Arginine and lysine make a demanding surface to bind. Their tips are positively charged and well hydrated, while their long stems are greasy, so a partner can pair with the charge, lie against the stem, or try both. The site on Mini-ribonuclease 3 from Eubacteriales considered here is crowded with them, and the binder is a 76-residue minibinder that meets it with two helices. All structures and binding outcomes below are computed, and none comes from an experiment.

Target sequence: MEESITLLTKLKKEFECESIDLRNYSPLTLAFLGDCVFDLIIRTVIVERGNRTAESLHKKKSVVVKAQTQARMAELLLPSLSEEELAVYKRGRNAKSYSTAKNASVSDYRKATGFEALLGYLYLQDMEERIIQLVKTALQLLHMEI

Starting binder: RSERLKEVEKMVEAEFEVLHKLEEEYNELAKLLESEEEKEALLRQFNAYADPEMDALWAILEEAEEEDAEAEEAAQ

Backbone model:
Amino acid sequence: MEESITLLTKLKKEFECESIDLRNYSPLTLAFLGDCVFDLIIRTVIVERGNRTAESLHKKKSVVVKAQTQARMAELLLPSLSEEELAVYKRGRNAKSYSTAKNASVSDYRKATGFEALLGYLYLQDMEERIIQLVKTALQLLHMEI
Amino acid sequence: RSERLKEVEKMVEAEFEVLHKLEEEYNELAKLLESEEEKEALLRQFNAYADPEMDALWAILEEAEEEDAEAEEAAQ
């Protein structure tokens, strides 16, 4: 089996990161990372599909990454999640809330946190293809063209 | 949002807070244990209790949201 070279593996090598049992990460730590992972994917696709001003890129990105949109993506993806993935999502969704996003319902904020926790979890498992598949499926189900 | 949905949200969040305070108590108890196996077992015991309670709270919240969305759609 050919091992892929990923951002995670390069970072672990260059910064001499020690692998940690993923069960020991809090769901909010996973969401912290997943927020970046999702944002990077969405920004990359938007940039690669069109030469736009920085203002237009930020505006288009903001619509996709806001809590309400992430919550809807999570809802639509639920039937596609494995038992393990669903458990991680629920841990993030149910985590203690220290703040809420403005103009987002309690439900949307919590579901968005679960979605980000799932993506952070998958990232730390080096499952880039699974992350991309989920994001693409969610965008298709929402009929969002970015 | 309707006043009813806001009341349900407040009730559900208050119950989440109760469960999170209980979780904090379990975490403090786990610190007193010597083995990682015992710490994990204690936290699994908490989750086995709390998970169905969390699911029930979500069912309540989502039902209220569906009712609110249906009322808003009917008013258009």

Each mutant is built on and compared with the reference, the best design so far, which at first is the starting binder. Target residues are always labelled as such, and all others belong to the binder.

The first mutant is R1->Y + D51->W. R1, in a terminal loop, only grazes target S105, while D51 in helix 2 forms a salt bridge with target R91. The mutant ranks worse. Y1 finds no lasting partner, W51 lies against target K90 and R91, and D55 loses its bridge to target R93. The added ring probably does not repay the lost charge pairing.

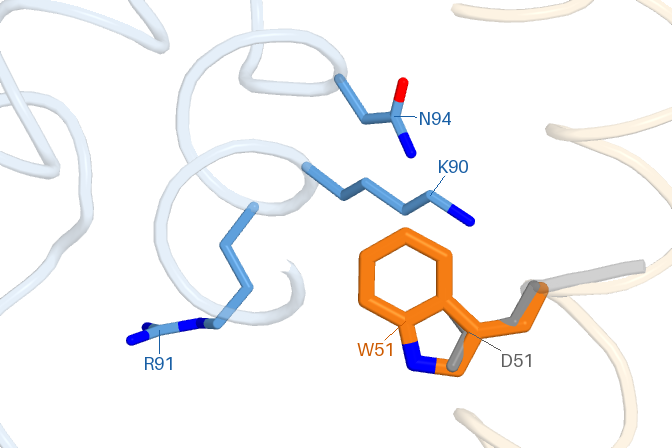
D51->W beside target K90, R91 and N94, with the old side chain in gray, the new one in orange and target residues in blue. Throughout, dashed lines are the polar contacts of just the one model drawn; the text follows the consensus of the predictions, so the two can differ.

In E13->R + D51->R, the helix 1 glutamate touches target V106 and bridges to target R110, and D51 pairs with target R91. Binding is predicted to weaken greatly. The binder cannot be placed reliably, but repulsion is a likely cause, since both mutations put a positive charge opposite an arginine.

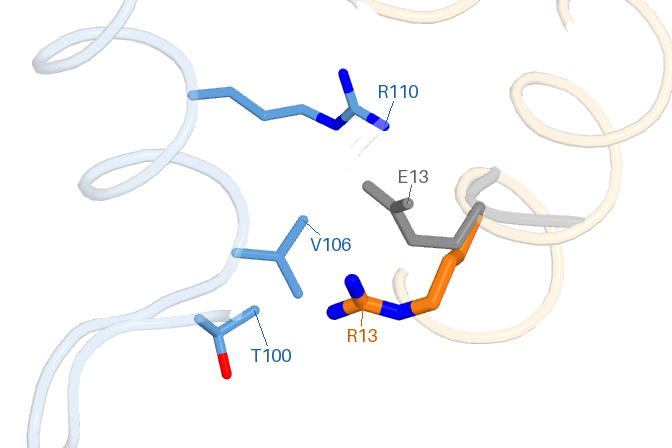
E13->R, overlaid on the reference pose, with target T100, V106 and R110.

Next comes E17->Q + H20->D + N47->H. In helix 1, E17 brushes target K96, and H20 touches target A95 and K96 while hydrogen bonding to the backbone of target N94 and K96. In helix 2, N47 rests on target R91. This combination ranks worse. Q17 has no regular partner, and H47 stays on target R91. D20 still touches target K96 but trades the backbone bonds for a bridge to target R110, which E13 no longer pairs with. The new bridge may therefore merely replace an old one.

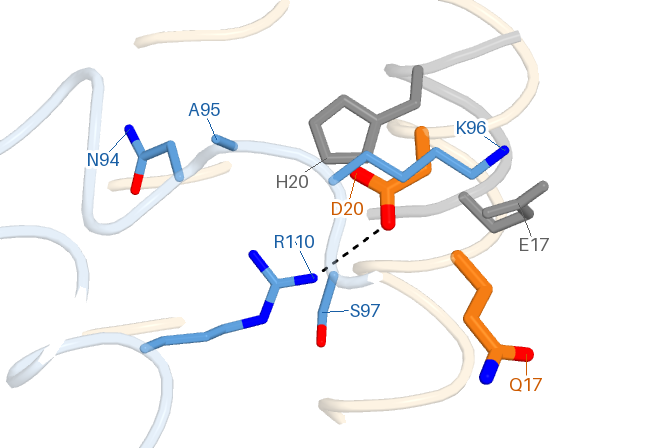
H20->D + E17->Q with target N94, A95, K96, S97 and R110.

H20->D + L43->I pairs the same histidine mutation with one at a helix 2 leucine that makes no lasting target contact. The mutant ranks far worse. D20 retains only contact with target K96, and I43 stays off the target. N47 gains a hydrogen bond to target R91, but E9 leaves target V106 and E13 loses its bridge to target R110. Helix 1 seems to loosen, although isoleucine, less suited to helices than leucine, may share the blame.

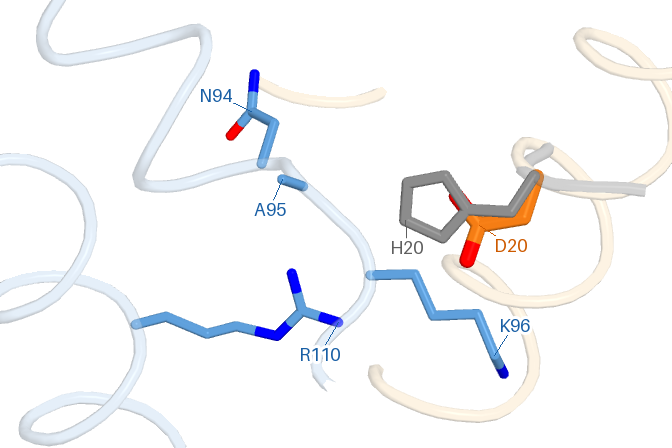
H20->D with target N94, A95, K96 and R110.

D55->R + E65->K alters two acids in helix 2. D55 bridges to target K90 and R93, and E65 hydrogen bonds to target S107. A large weakening of binding is predicted. No dependable arrangement of the complex emerges, plausibly because two charge reversals set the helix against an already positive surface.

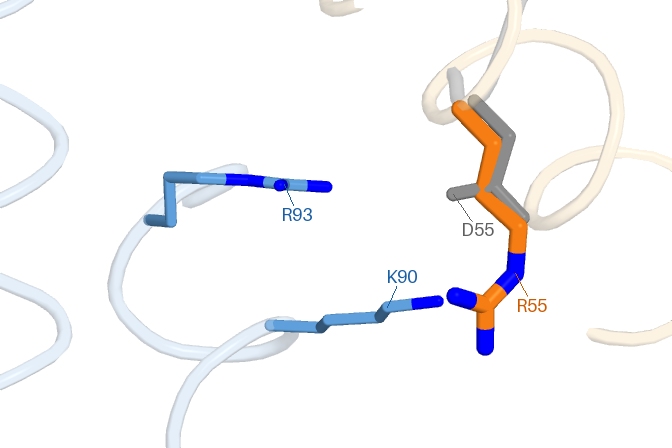
D55->R, superimposed on the reference pose, with target K90 and R93.

D51->G + D55->I + E62->A replaces the partners of target R91, of target K90 and R93, and of target K111, respectively. It ranks far worse, and its position on the target is uncertain. Losing these salt bridges together appears very costly even without added positive charge, though the glycine could also destabilize the helix.

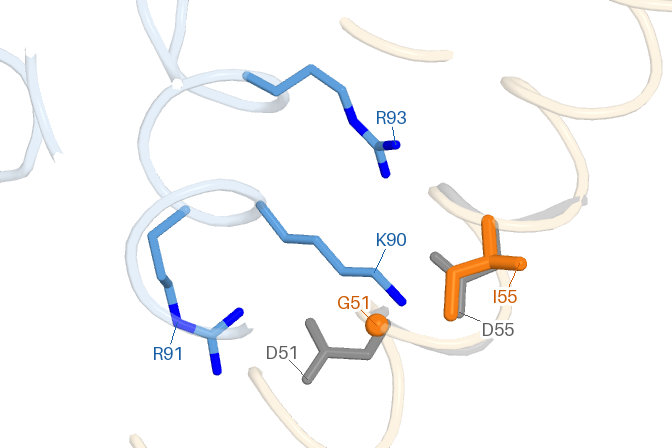
D55->I + D51->G, overlaid on the reference pose, with target K90, R91 and R93.

The next mutant is N47->W + W58->F. N47 touches target R91, and W58 sits among target R93, S107, R110 and K111 while hydrogen bonding to target N94. The pair is predicted to strengthen binding and becomes the reference. W47 spreads over target R91 and N94, and F58 keeps the tryptophan's packing without its hydrogen bond. D51 now bonds to target N94, E40 bridges to target R23 and L61 reaches target V106, although E13 loses its bridge to target R110. A smaller ring at 58 may let the helix settle differently, or W47 may simply cover more surface; the two cannot be separated.

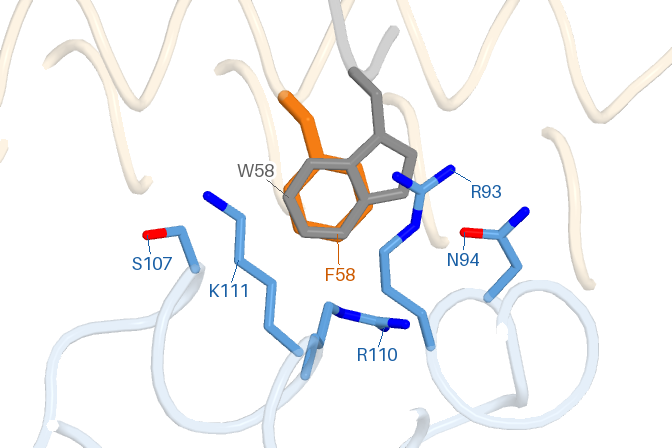
W58->F with target R93, N94, S107, R110 and K111.

In E36->Y + D55->W, the helix 2 glutamate only skims target N24, whereas D55 pairs with target K90 and R93. The mutant ranks far worse and yields no trustworthy model of the complex. Since E36 does so little at the interface, the likelier cause is a bulky neutral ring replacing the acid between two positive charges.

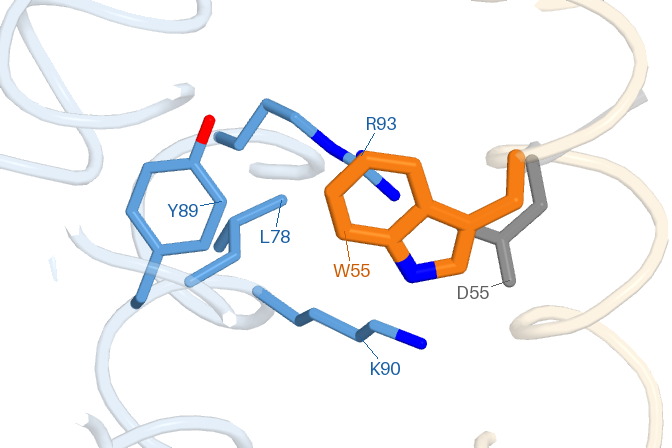
D55->W, superimposed on the reference pose, with target L78, Y89, K90 and R93.

E9->L + D51->L changes a helix 1 residue that leans on target V106, along with the aspartate now engaging target R91 and N94. Predicted binding weakens. L9 keeps the valine contact, but L51 touches only target K90, and H20 and E24 each lose a polar link to target K96. Leucine resembles aspartate in shape but cannot hydrogen bond, which probably matters here.

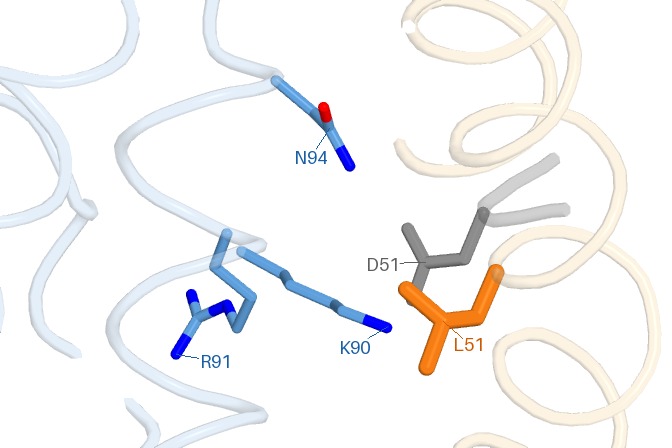
D51->L with target K90, R91 and N94.

E17->R + D55->S + L61->F involves the light contact of E17 with target K96, the bridges from D55 to target K90 and R93, and the packing of L61 against target V106 and S107. The result ranks far worse. R17 has no settled partner, S55 hardly reaches the target, and F61 keeps the leucine's neighbors. Small and polar seems no substitute for charged at 55, although R17 also brings a positive charge toward target K96.

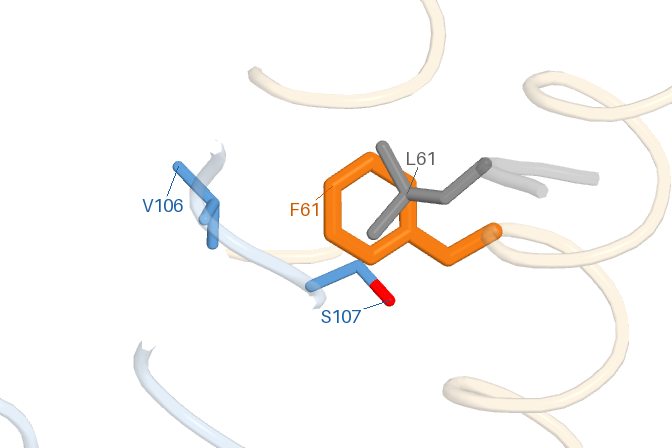
L61->F with target V106 and S107.

E9->F + H20->E revisits the contact with target V106 and the histidine bonded to the backbone of target N94 and K96. The ranking is essentially unchanged, so the reference stays. F9 makes no persistent contact, while E20 touches target K96 and bridges to target R110. The histidine's backbone bonds thus look replaceable. E13 has no bridge to lose in this reference, which may help explain why glutamate fares differently from the earlier aspartate.

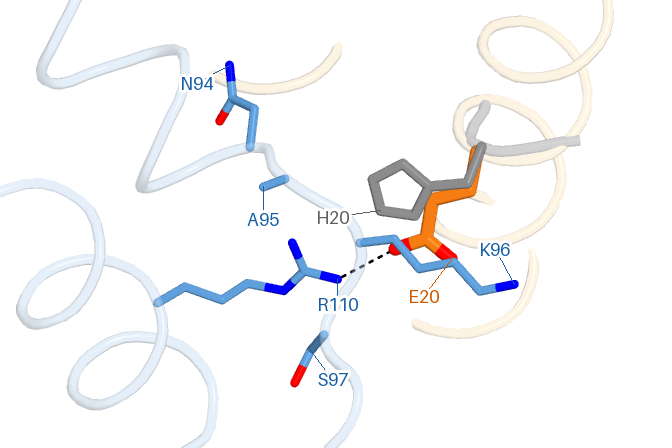
H20->E with target N94, A95, K96, S97 and R110.

In E3->P + M54->Y, E3 lies at the start of helix 1 with no regular target contact, and M54 in helix 2 rests against target N94. The mutant ranks better and takes over as the reference. P3 stays clear of the target, while Y54 both covers target N94 and hydrogen bonds to its backbone. E65 adds contacts with target V106 and S107, though W47 leaves target N94 and E13 leaves target V106. Tyrosine's combination of ring and hydroxyl is a plausible reason, but proline, often tolerated where a helix begins, may contribute.

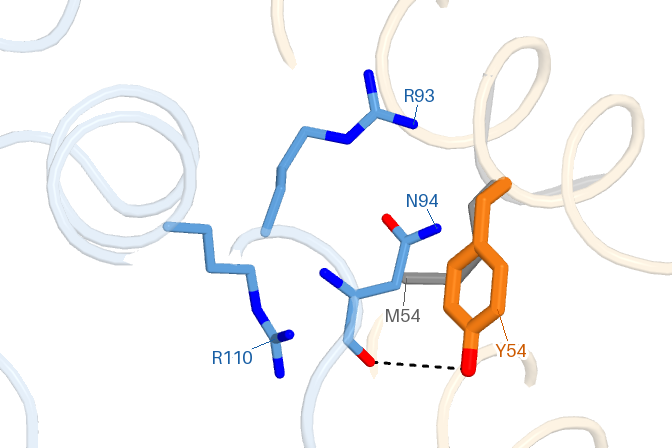
M54->Y with target R93, N94 and R110.

E40->N + D51->G alters the partner of target R23 and the aspartate that now meets target K90, R91 and N94. Binding is predicted to weaken. Neither new residue holds a contact, Y54 loses its backbone bond to target N94, and F58 leaves target S107. Two arginines go without their acids, and glycine may loosen the helix around its aromatic residues.

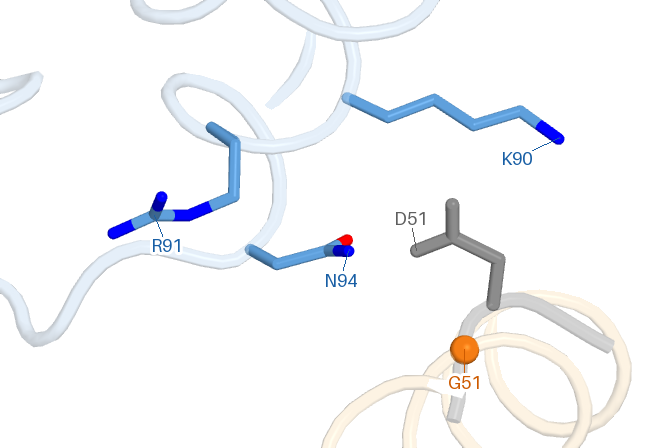
D51->G with target K90, R91 and N94.

V18->K + W47->E + D51->N changes a helix 1 valine that is off the interface, the tryptophan on target R91, and the aspartate contacting target K90, R91 and N94. It ranks better, and all three mutations enter the reference. K18 remains off the target. E47 lies along target R91 and takes over the salt bridge, while N51 keeps the contact with target K90 and the hydrogen bond to target N94. Y54 loses its backbone bond, so that bond appears dispensable. Unlike the earlier mutants at 51, this one supplies target R91 with another acid, which suggests that the pairing matters more than the position providing it.

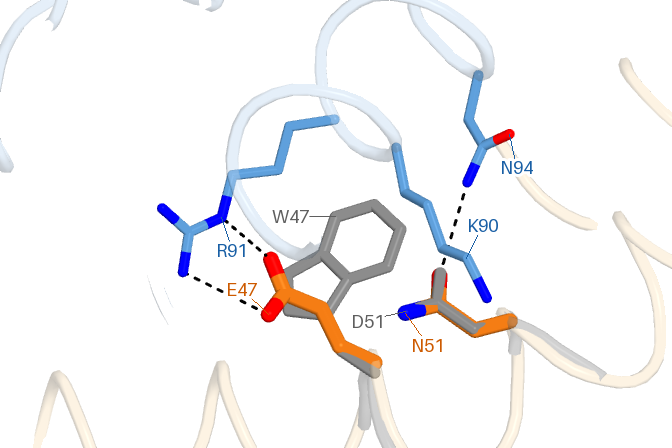
D51->N + W47->E with target K90, R91 and N94.

In F16->I + E65->S, the helix 1 phenylalanine lies against target R110. E65 touches target S105 and S107, hydrogen bonding to the backbone of target V106 and S107 and to the latter's side chain. The mutant ranks worse. I16 still meets target R110, but S65 holds no contact and N51 loses its bond to target N94. Serine is probably too short to replace the glutamate, even though E9 picks up a backbone bond to target V106.

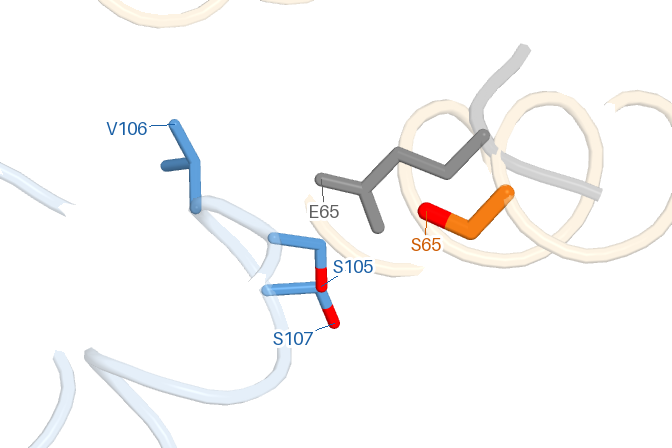
E65->S with target S105, V106 and S107.

E47->N + E62->Y replaces the partners of target R91 and K111; E62 also sits near the like charge of target E75. Weaker binding is predicted. N47 has no lasting contact, and Y62 only brushes target S107 and K111. Any relief from repulsion is apparently outweighed by the lost salt bridges.

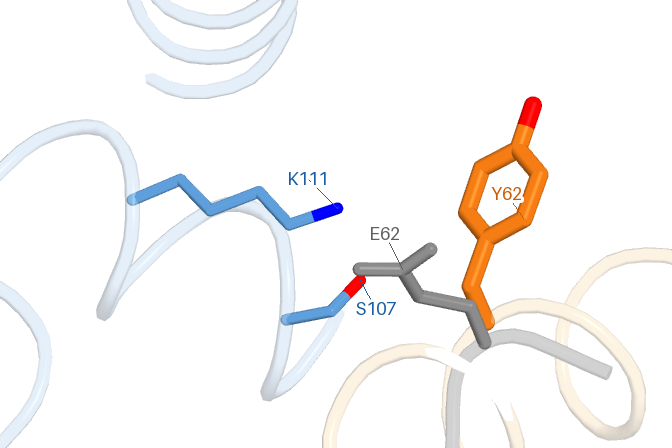
E62->Y with target S107 and K111.

The best design overall carries E3->P + V18->K + N47->E + D51->N + M54->Y + W58->F. It ranks far better than the starting binder, and its interface is predicted with confidence.

Final binder: RSPRLKEVEKMVEAEFEKLHKLEEEYNELAKLLESEEEKEALLRQFEAYANPEYDALFAILEEAEEEDAEAEEAAQ

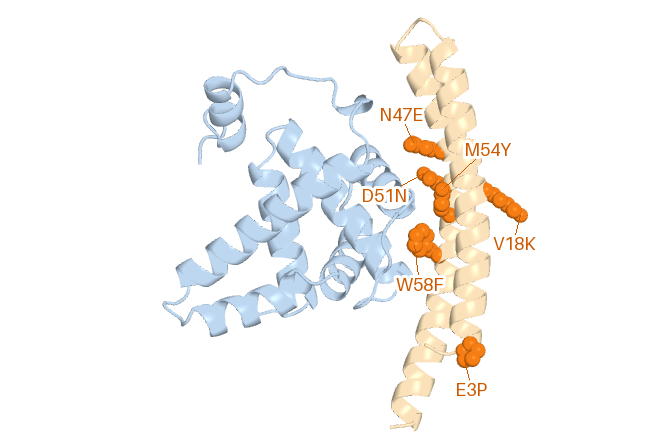
The whole final complex, with the target in pale blue, the binder in pale orange and side chains that differ from the start as orange spheres.

For this target, the predictions favor an acidic face on helix 2: D55 for target K90 and R93, E62 for target K111, E40 for target R23, and an acid at 47 or 51 for target R91. With glutamate at 47, asparagine suits 51 by bonding to target N94. Among these polar groups, the favored design places aromatic rings, Y54 on target N94 and F58 against target R93, S107 and R110. L61 covers target V106 and S107, and the long side chain of E65 reaches their backbone. Helix 1 adds E9 on target V106, F16 on target R110, and E17 and H20 at target K96, with glutamate apparently tolerated at 20.

The predictions disfavor positive charges facing the site, nonpolar residues or glycine at 51, aspartate at 20, a short side chain at 65, and leaving the target's basic residues unpaired. Every mutant lacking D55 ranks far worse. Because the mutations always come in combination, these preferences remain inferences, best supported where different mutants agree.